Mutating a minibinder against an Actinomyces Rv3235 family protein

How does a helical binder grip a surface that mixes oily side chains with charges of both signs? This site on an Rv3235 family protein from Actinomyces, made largely of strands, poses that problem: nonpolar patches favor being covered, while polar groups need partners to replace the water they lose.

The target, possibly one domain of the protein: MSAESPLLPRKPEITNLCQWSIGLARGIMEVLLHIRPYQQLQRWLIPPLYKRLVTIVERDRRAFRREACHPVQWHISQTSQTVVESCVIVAQGEGRHVVSMRLQTFKNRWIVTALDVL

The 93-residue starting binder: NVFRFYLFVSEEFEARRVLNLIFHVFIEYDFDEEEIAEFRRRILKMLRRFSKSFIKILRELAEKTEFPKDPKTRRKFGSAIDEFEREVEEERQ

Structure prediction before any mutation:
Amino acid sequence: MSAESPLLPRKPEITNLCQWSIGLARGIMEVLLHIRPYQQLQRWLIPPLYKRLVTIVERDRRAFRREACHPVQWHISQTSQTVVESCVIVAQGEGRHVVSMRLQTFKNRWIVTALDVL
Amino acid sequence: NVFRFYLFVSEEFEARRVLNLIFHVFIEYDFDEEEIAEFRRRILKMLRRFSKSFIKILRELAEKTEFPKDPKTRRKFGSAIDEFEREVEEERQ
Repeated sequence: MSAESPLLPRKPEITNLCQWSIGLARGIMEVLLHIRPYQQLQRWLIPPLYKRLVTIVERDRRAFRREACHPVQWHISQTSQTVVESCVIVAQGEGRHVVSMRLQTFKNRWIVTALDVL
Repeated sequence: NVFRFYLFVSEEFEARRVLNLIFHVFIEYDFDEEEIAEFRRRILKMLRRFSKSFIKILRELAEKTEFPKDPKTRRKFGSAIDEFEREVEEERQ
């Protein structure tokens, strides 16, 4: 039905925005690890980022991991009324990954406009 | 099992985020030596996908905003950026 998980609130306050950004980082890792379908992220990434994410996921079959992903550390900063930057460390098994995002508002929605994953 | 891919939009919007990413990975967070080595490789690969002026943009932003605020930490951070710049230039030759 809807992809309205706890990760994607309609109109977050700053506290809810922190929680949403952390959940989105987890969701991005889950997509990259073939745990979560990438279509669930489509409306939250600008189209060029979404297309690149899909290409990477479809090309990298060896990235599949079954261990649960969980955020363990983060730094989230709203640098203006329309821009949030976040850096979230996501653990999976014995490994850790870093998800760096910039989110910007477009028509009352927060959309990822920059993304790096380590 | 190593993710080595980058998603980005534009260099000007990337500069603040990338500067913070490097700071958090190498200064703020307590990663072990193996993790630091791997993250350094991934960041170097990321930086090579930007134009040749991007690292200068990072340095100028850090200086202009006096980031990070602590002078000792700022010197350490600046040295890390200098090292990335040298390695990127070596790869282009």

All structures and binding effects here are computed, not measured. Each round makes one mutation in the reference, the best design so far.

Q: Is predicted binding better or worse with binder arginine 16 to lysine?

A: Worse. On the second helix, Arg16 lies against target Glu85, whereas lysine rests on target Thr79 instead. The charge is unchanged, so arginine's reach and broad tip probably matter.

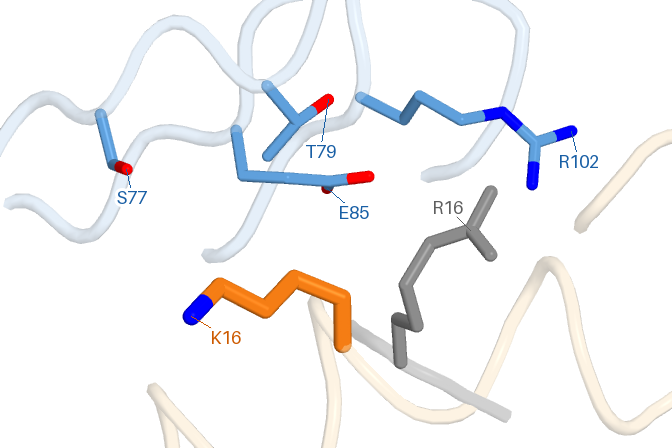
Arginine 16 to lysine near target Thr79 and Glu85, with the old side chain gray, the new orange and target residues blue. In every panel, a dashed line is a polar contact in that particular model; the text follows the consensus of the predictions, so the two can differ.

Q: I need a binder at least as good as the reference. Does leucine 21 to phenylalanine clear that bar?

A: No, it is predicted to fall short. Leu21, on the second helix, touches target Ser100 and Leu118. The ring adds target Val98 and Asp116, but binder Met46 loses Asp116 and binder Arg17 loses target Met101. The extra bulk may displace its neighbors.

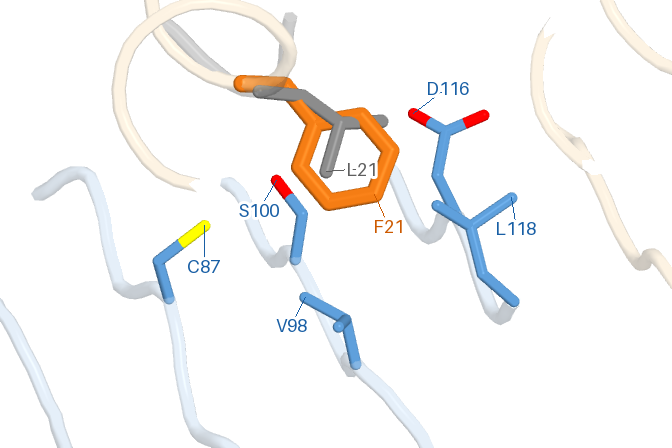
Leucine 21 to phenylalanine, with target Val98, Ser100, Asp116 and Leu118.

Q: Could you tell me whether valine 9 to alanine improves affinity?

A: No, predicted affinity drops. Neither side chain at this binder loop position holds a steady target contact. Yet binder Arg17 loses its packing with target Arg102, and binder Leu21 with target Ser100, suggesting that valine supports the interface indirectly.

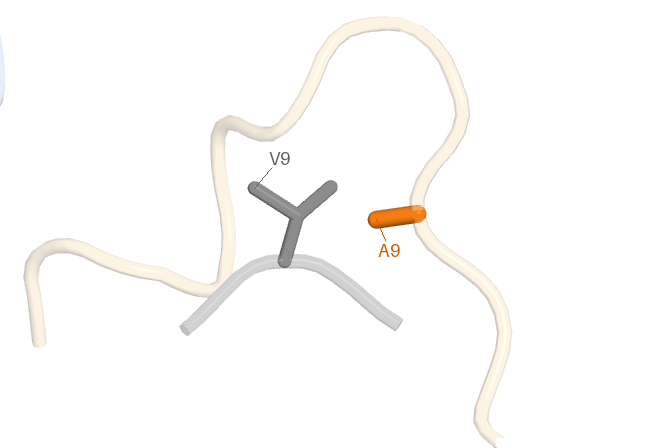
Valine 9 to alanine, with the old binder overlaid on the new pose and no target residue near enough to draw.

Q: Does tyrosine 6 to histidine weaken the interaction?

A: No, the modelled interaction is essentially unaffected. Tyr6, on the first helix, has no lasting target contact, and histidine only grazes target Asp116. The reference keeps tyrosine.

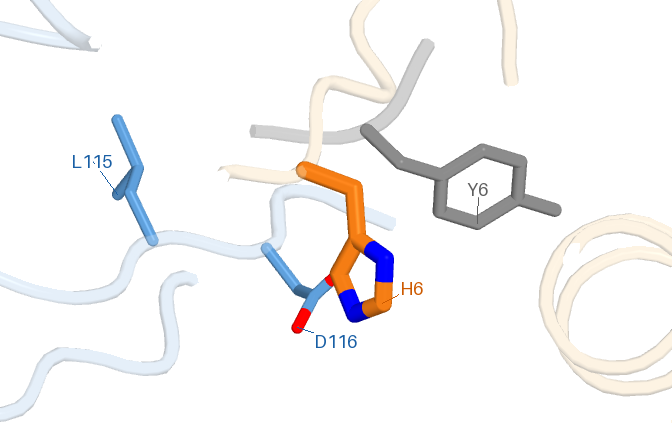
Tyrosine 6 to histidine, with target Leu115 and Asp116.

Q: Does arginine 17 to lysine leave the binder better or worse off?

A: Far worse in the prediction. From the second helix, Arg17 forms a salt bridge with target Asp116, hydrogen-bonds to Ser100 and lies against Met101, Ala114 and the like-charged Arg102. With lysine, no reliable bound arrangement emerges. Positive charge alone apparently cannot replace arginine's flat tip with its several hydrogen-bond donors.

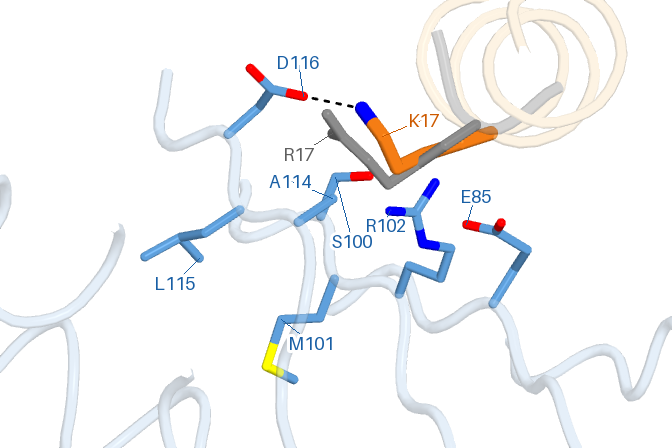
Arginine 17 to lysine, with target Ser100, Arg102 and Asp116.

Q: Does arginine 17 to histidine at least match the reference?

A: No, its computed binding falls short. Histidine hydrogen-bonds to target Glu85 and Asp116 and touches Ser100, Met101 and Ala114. However, the salt bridge and the hydrogen bond to Ser100 disappear, and binder Met46 loses Asp116. The flat polar ring seems a partial substitute.

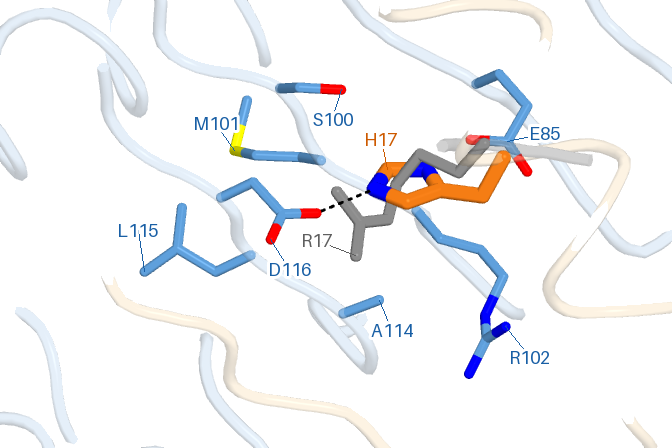
Arginine 17 to histidine, with target Glu85, Ser100 and Asp116.

Q: Would arginine 17 to glutamine improve affinity?

A: No, predicted affinity drops sharply, and the binder's placement becomes uncertain. Glutamine can donate hydrogen bonds, but it is neutral and shorter than arginine, and probably cannot tie target Ser100 and Asp116 together.

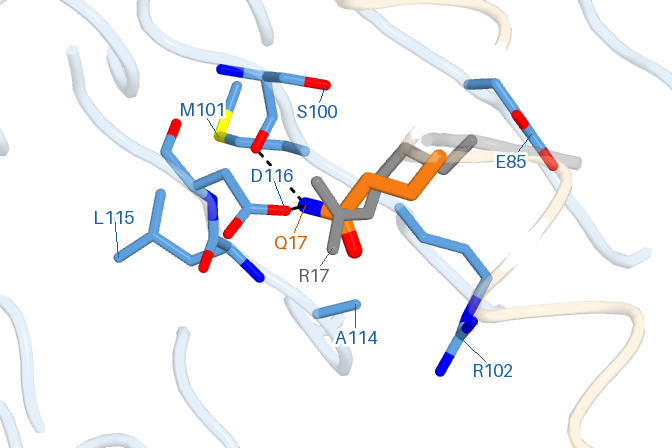
Arginine 17 to glutamine, with target Ser100, Met101 and Asp116.

Q: Does arginine 17 to glutamate weaken the interaction?

A: Yes, it is predicted to weaken greatly, leaving no trustworthy complex. Glutamate might seem to suit target Arg102, but it would also bring negative charge near target Asp116 and Glu85. Arg17 stays.

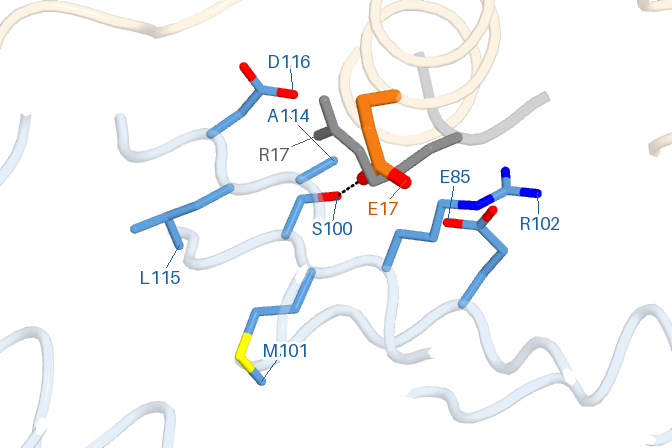
Arginine 17 to glutamate, with target Glu85, Arg102 and Asp116.

Q: Tell me whether leucine 21 to isoleucine makes binding better or worse.

A: Worse, as modelled. Isoleucine still touches target Ser100 and Leu118, but despite gains elsewhere, binder Arg17 loses its hydrogen bond to Ser100 and its packing with target Met101 and Arg102. Both replacements for Leu21 disturb Arg17, so leucine's shape may be what lets that arginine settle.

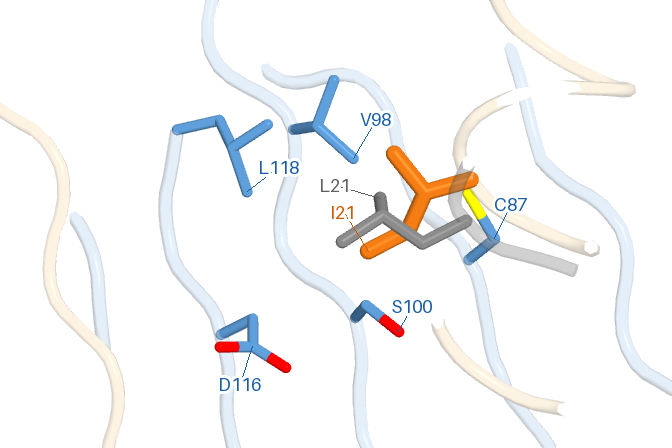
Leucine 21 to isoleucine, with target Val98, Ser100 and Leu118.

Q: The reference sets the bar. Does phenylalanine 31 to tyrosine clear it?

A: No, it is predicted to fall far short. Phe31, in the loop after the second helix, nestles against target Ile89, Arg96 and Val98. Tyrosine yields no dependable placement. Its hydroxyl may lack room or a partner in this largely nonpolar patch.

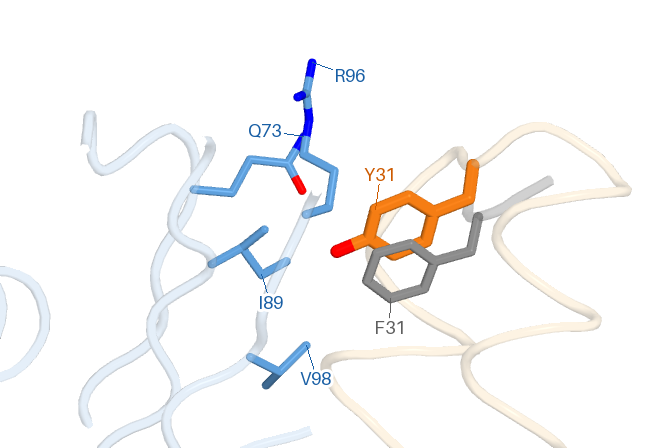
Phenylalanine 31 to tyrosine, with target Ile89, Arg96 and Val98.

Q: I'd be obliged to know whether asparagine 20 to isoleucine improves affinity.

A: No, computed affinity drops. Asn20, on the second helix, hydrogen-bonds to target Glu85. Isoleucine merely leans on that acid, probably covering it without offering a polar partner. Binder Arg17 also loses its packing with target Arg102.

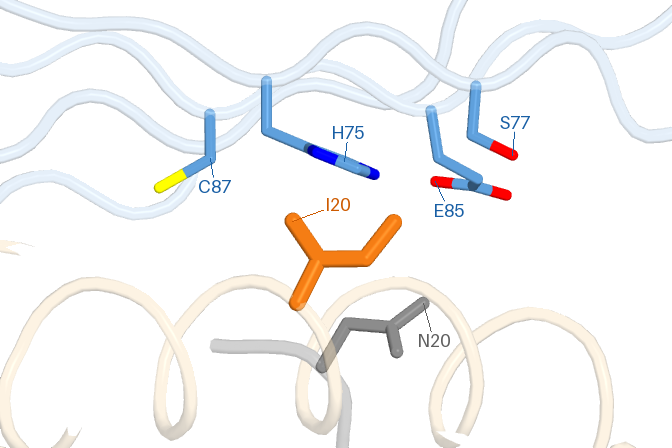
Asparagine 20 to isoleucine, with target His75, Glu85 and Cys87.

Q: Does tyrosine 29 to threonine weaken the interaction?

A: No, the predicted interaction tightens. In the loop after the second helix, Tyr29 rests on target Ile89. Threonine instead touches and hydrogen-bonds to target Gln73, while binder Phe5 gains contact with target Ile46. A small polar group seems to suit this spot. The reference now carries Thr29.

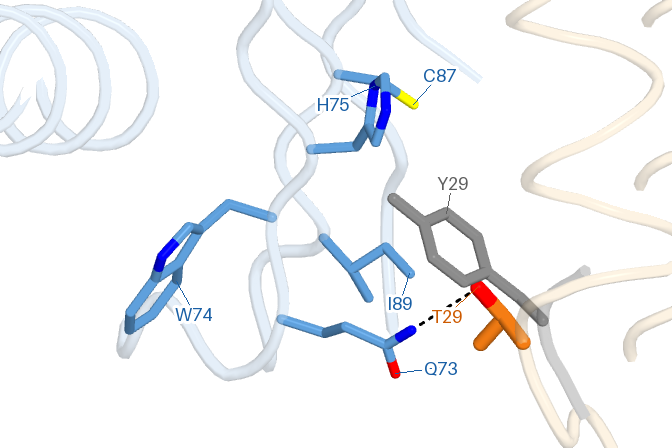
Tyrosine 29 to threonine, with target Gln73, His75 and Ile89.

Q: Is binding better or worse with phenylalanine 5 to arginine?

A: Better, by prediction. On the first helix, Phe5 touches target Ile46 and Pro48, whereas arginine lies against target Phe106. Binder Val2 also gains Phe106, and binder Tyr6 reaches target Thr113. Arginine can stack favorably on aromatic rings, though the benefit may come from reseating the helix. Arg5 joins Thr29 in the reference.

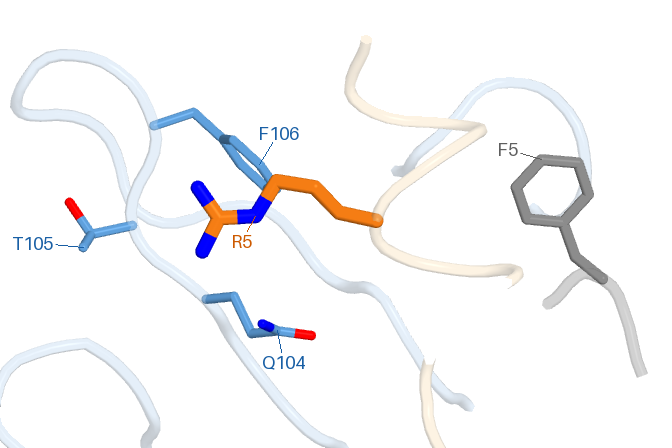
Phenylalanine 5 to arginine, with target Gln104, Thr105 and Phe106 and the old binder overlaid on the new pose.

Q: I need at least the reference's affinity. Does asparagine 1 to methionine deliver it?

A: No, it is expected to fall short. The terminal Asn1 has no steady target contact. Methionine finds target Leu32, but the binder moves: its Val2 loses target Phe106, and its Tyr6 loses target Ile46 and Thr113. These losses seem to outweigh the new contact and an added hydrogen bond from binder Glu28's backbone to target Gln73.

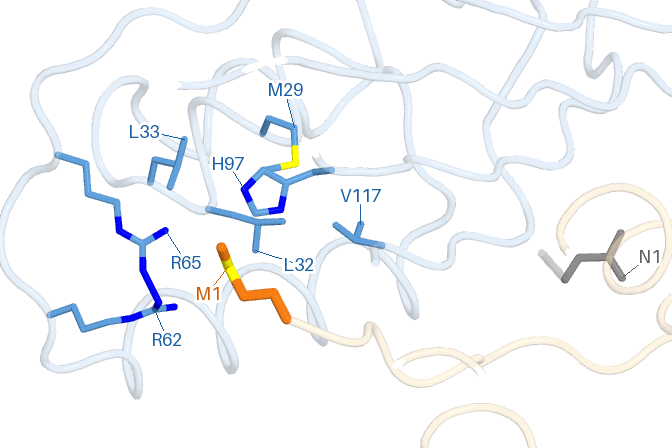
Asparagine 1 to methionine, with target Met29, Leu32 and Leu33 and the old binder overlaid on the new pose.

Q: Could you tell me whether phenylalanine 13 to glutamate improves affinity?

A: No, predicted affinity drops steeply. Phe13, on the second helix, covers target Val83 and Arg102. Glutamate forms a salt bridge with Arg102 but gives up Val83 and sits near the like-charged target Glu85. The binder repositions, and among other changes its Phe31 loses target Val98. Lost packing and repulsion probably outweigh the new charge pair.

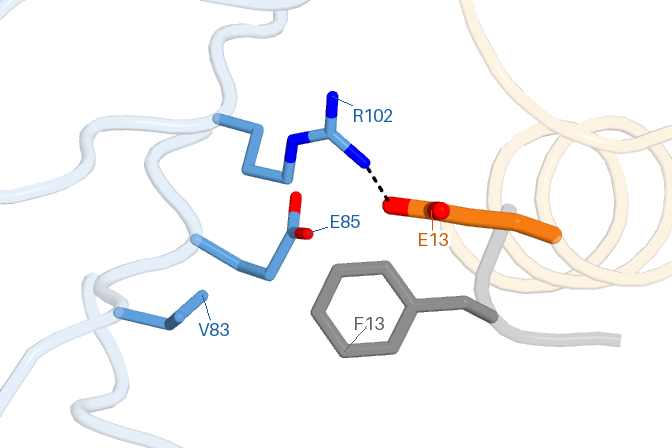
Phenylalanine 13 to glutamate, with target Val83, Glu85 and Arg102.

Q: Does arginine 4 to lysine weaken the interaction?

A: No, computed binding is about equal. Neither side chain at this first-helix position engages the target steadily, and the charge is conserved. The reference keeps Arg4.

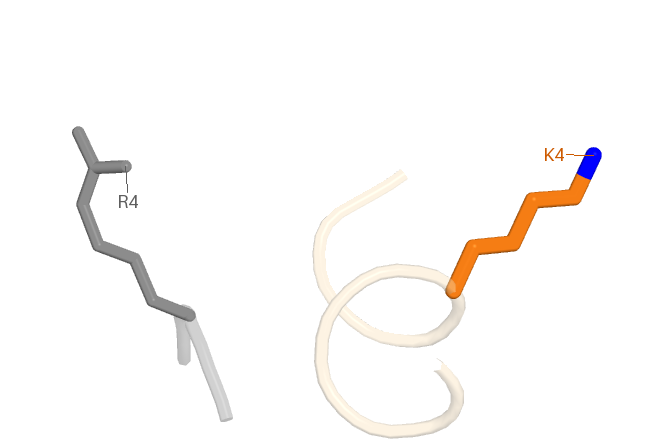
Arginine 4 to lysine, with the old binder overlaid on the new pose and no target residue within drawing range.

The best design combines tyrosine 29 to threonine with phenylalanine 5 to arginine. It has a confidently modelled interface and is predicted to bind far better than the starting binder.

Its sequence: NVFRRYLFVSEEFEARRVLNLIFHVFIETDFDEEEIAEFRRRILKMLRRFSKSFIKILRELAEKTEFPKDPKTRRKFGSAIDEFEREVEEERQ

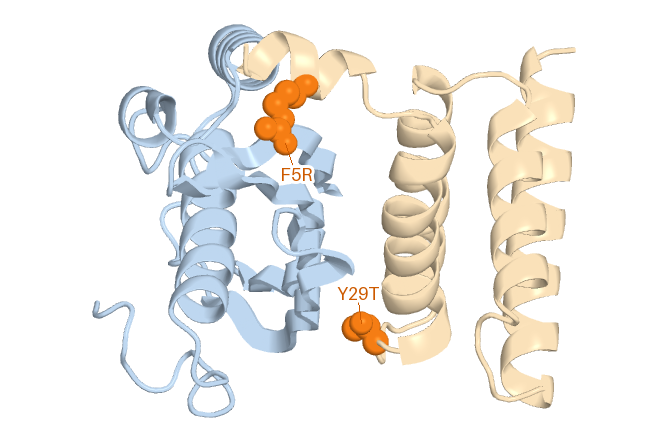
The final complex, with the target pale blue, the binder pale orange and the mutated side chains as orange spheres.

For this target, the predictions favor binder Arg17 linking target Ser100 and Asp116, with Leu21 beside it, and phenylalanines at binder positions 13 and 31 covering target Val83 and the Ile89–Val98 patch. They favor Arg16 and a polar Asn20 near target Glu85, Thr29 hydrogen-bonding to target Gln73, Arg5 against target Phe106, and valine kept at position 9. The binder's third helix, never mutated here, gathers Phe39, Arg42 and Ile43 around target Leu118 and pairs Glu35 with target Arg96.

The predictions disfavor acids at binder positions 13 and 17, a hydroxyl on Phe31, and new contacts that unseat existing ones. Even conservative swaps fare poorly at positions 16, 17, 21 and 31, where side-chain shape appears to matter alongside charge and polarity.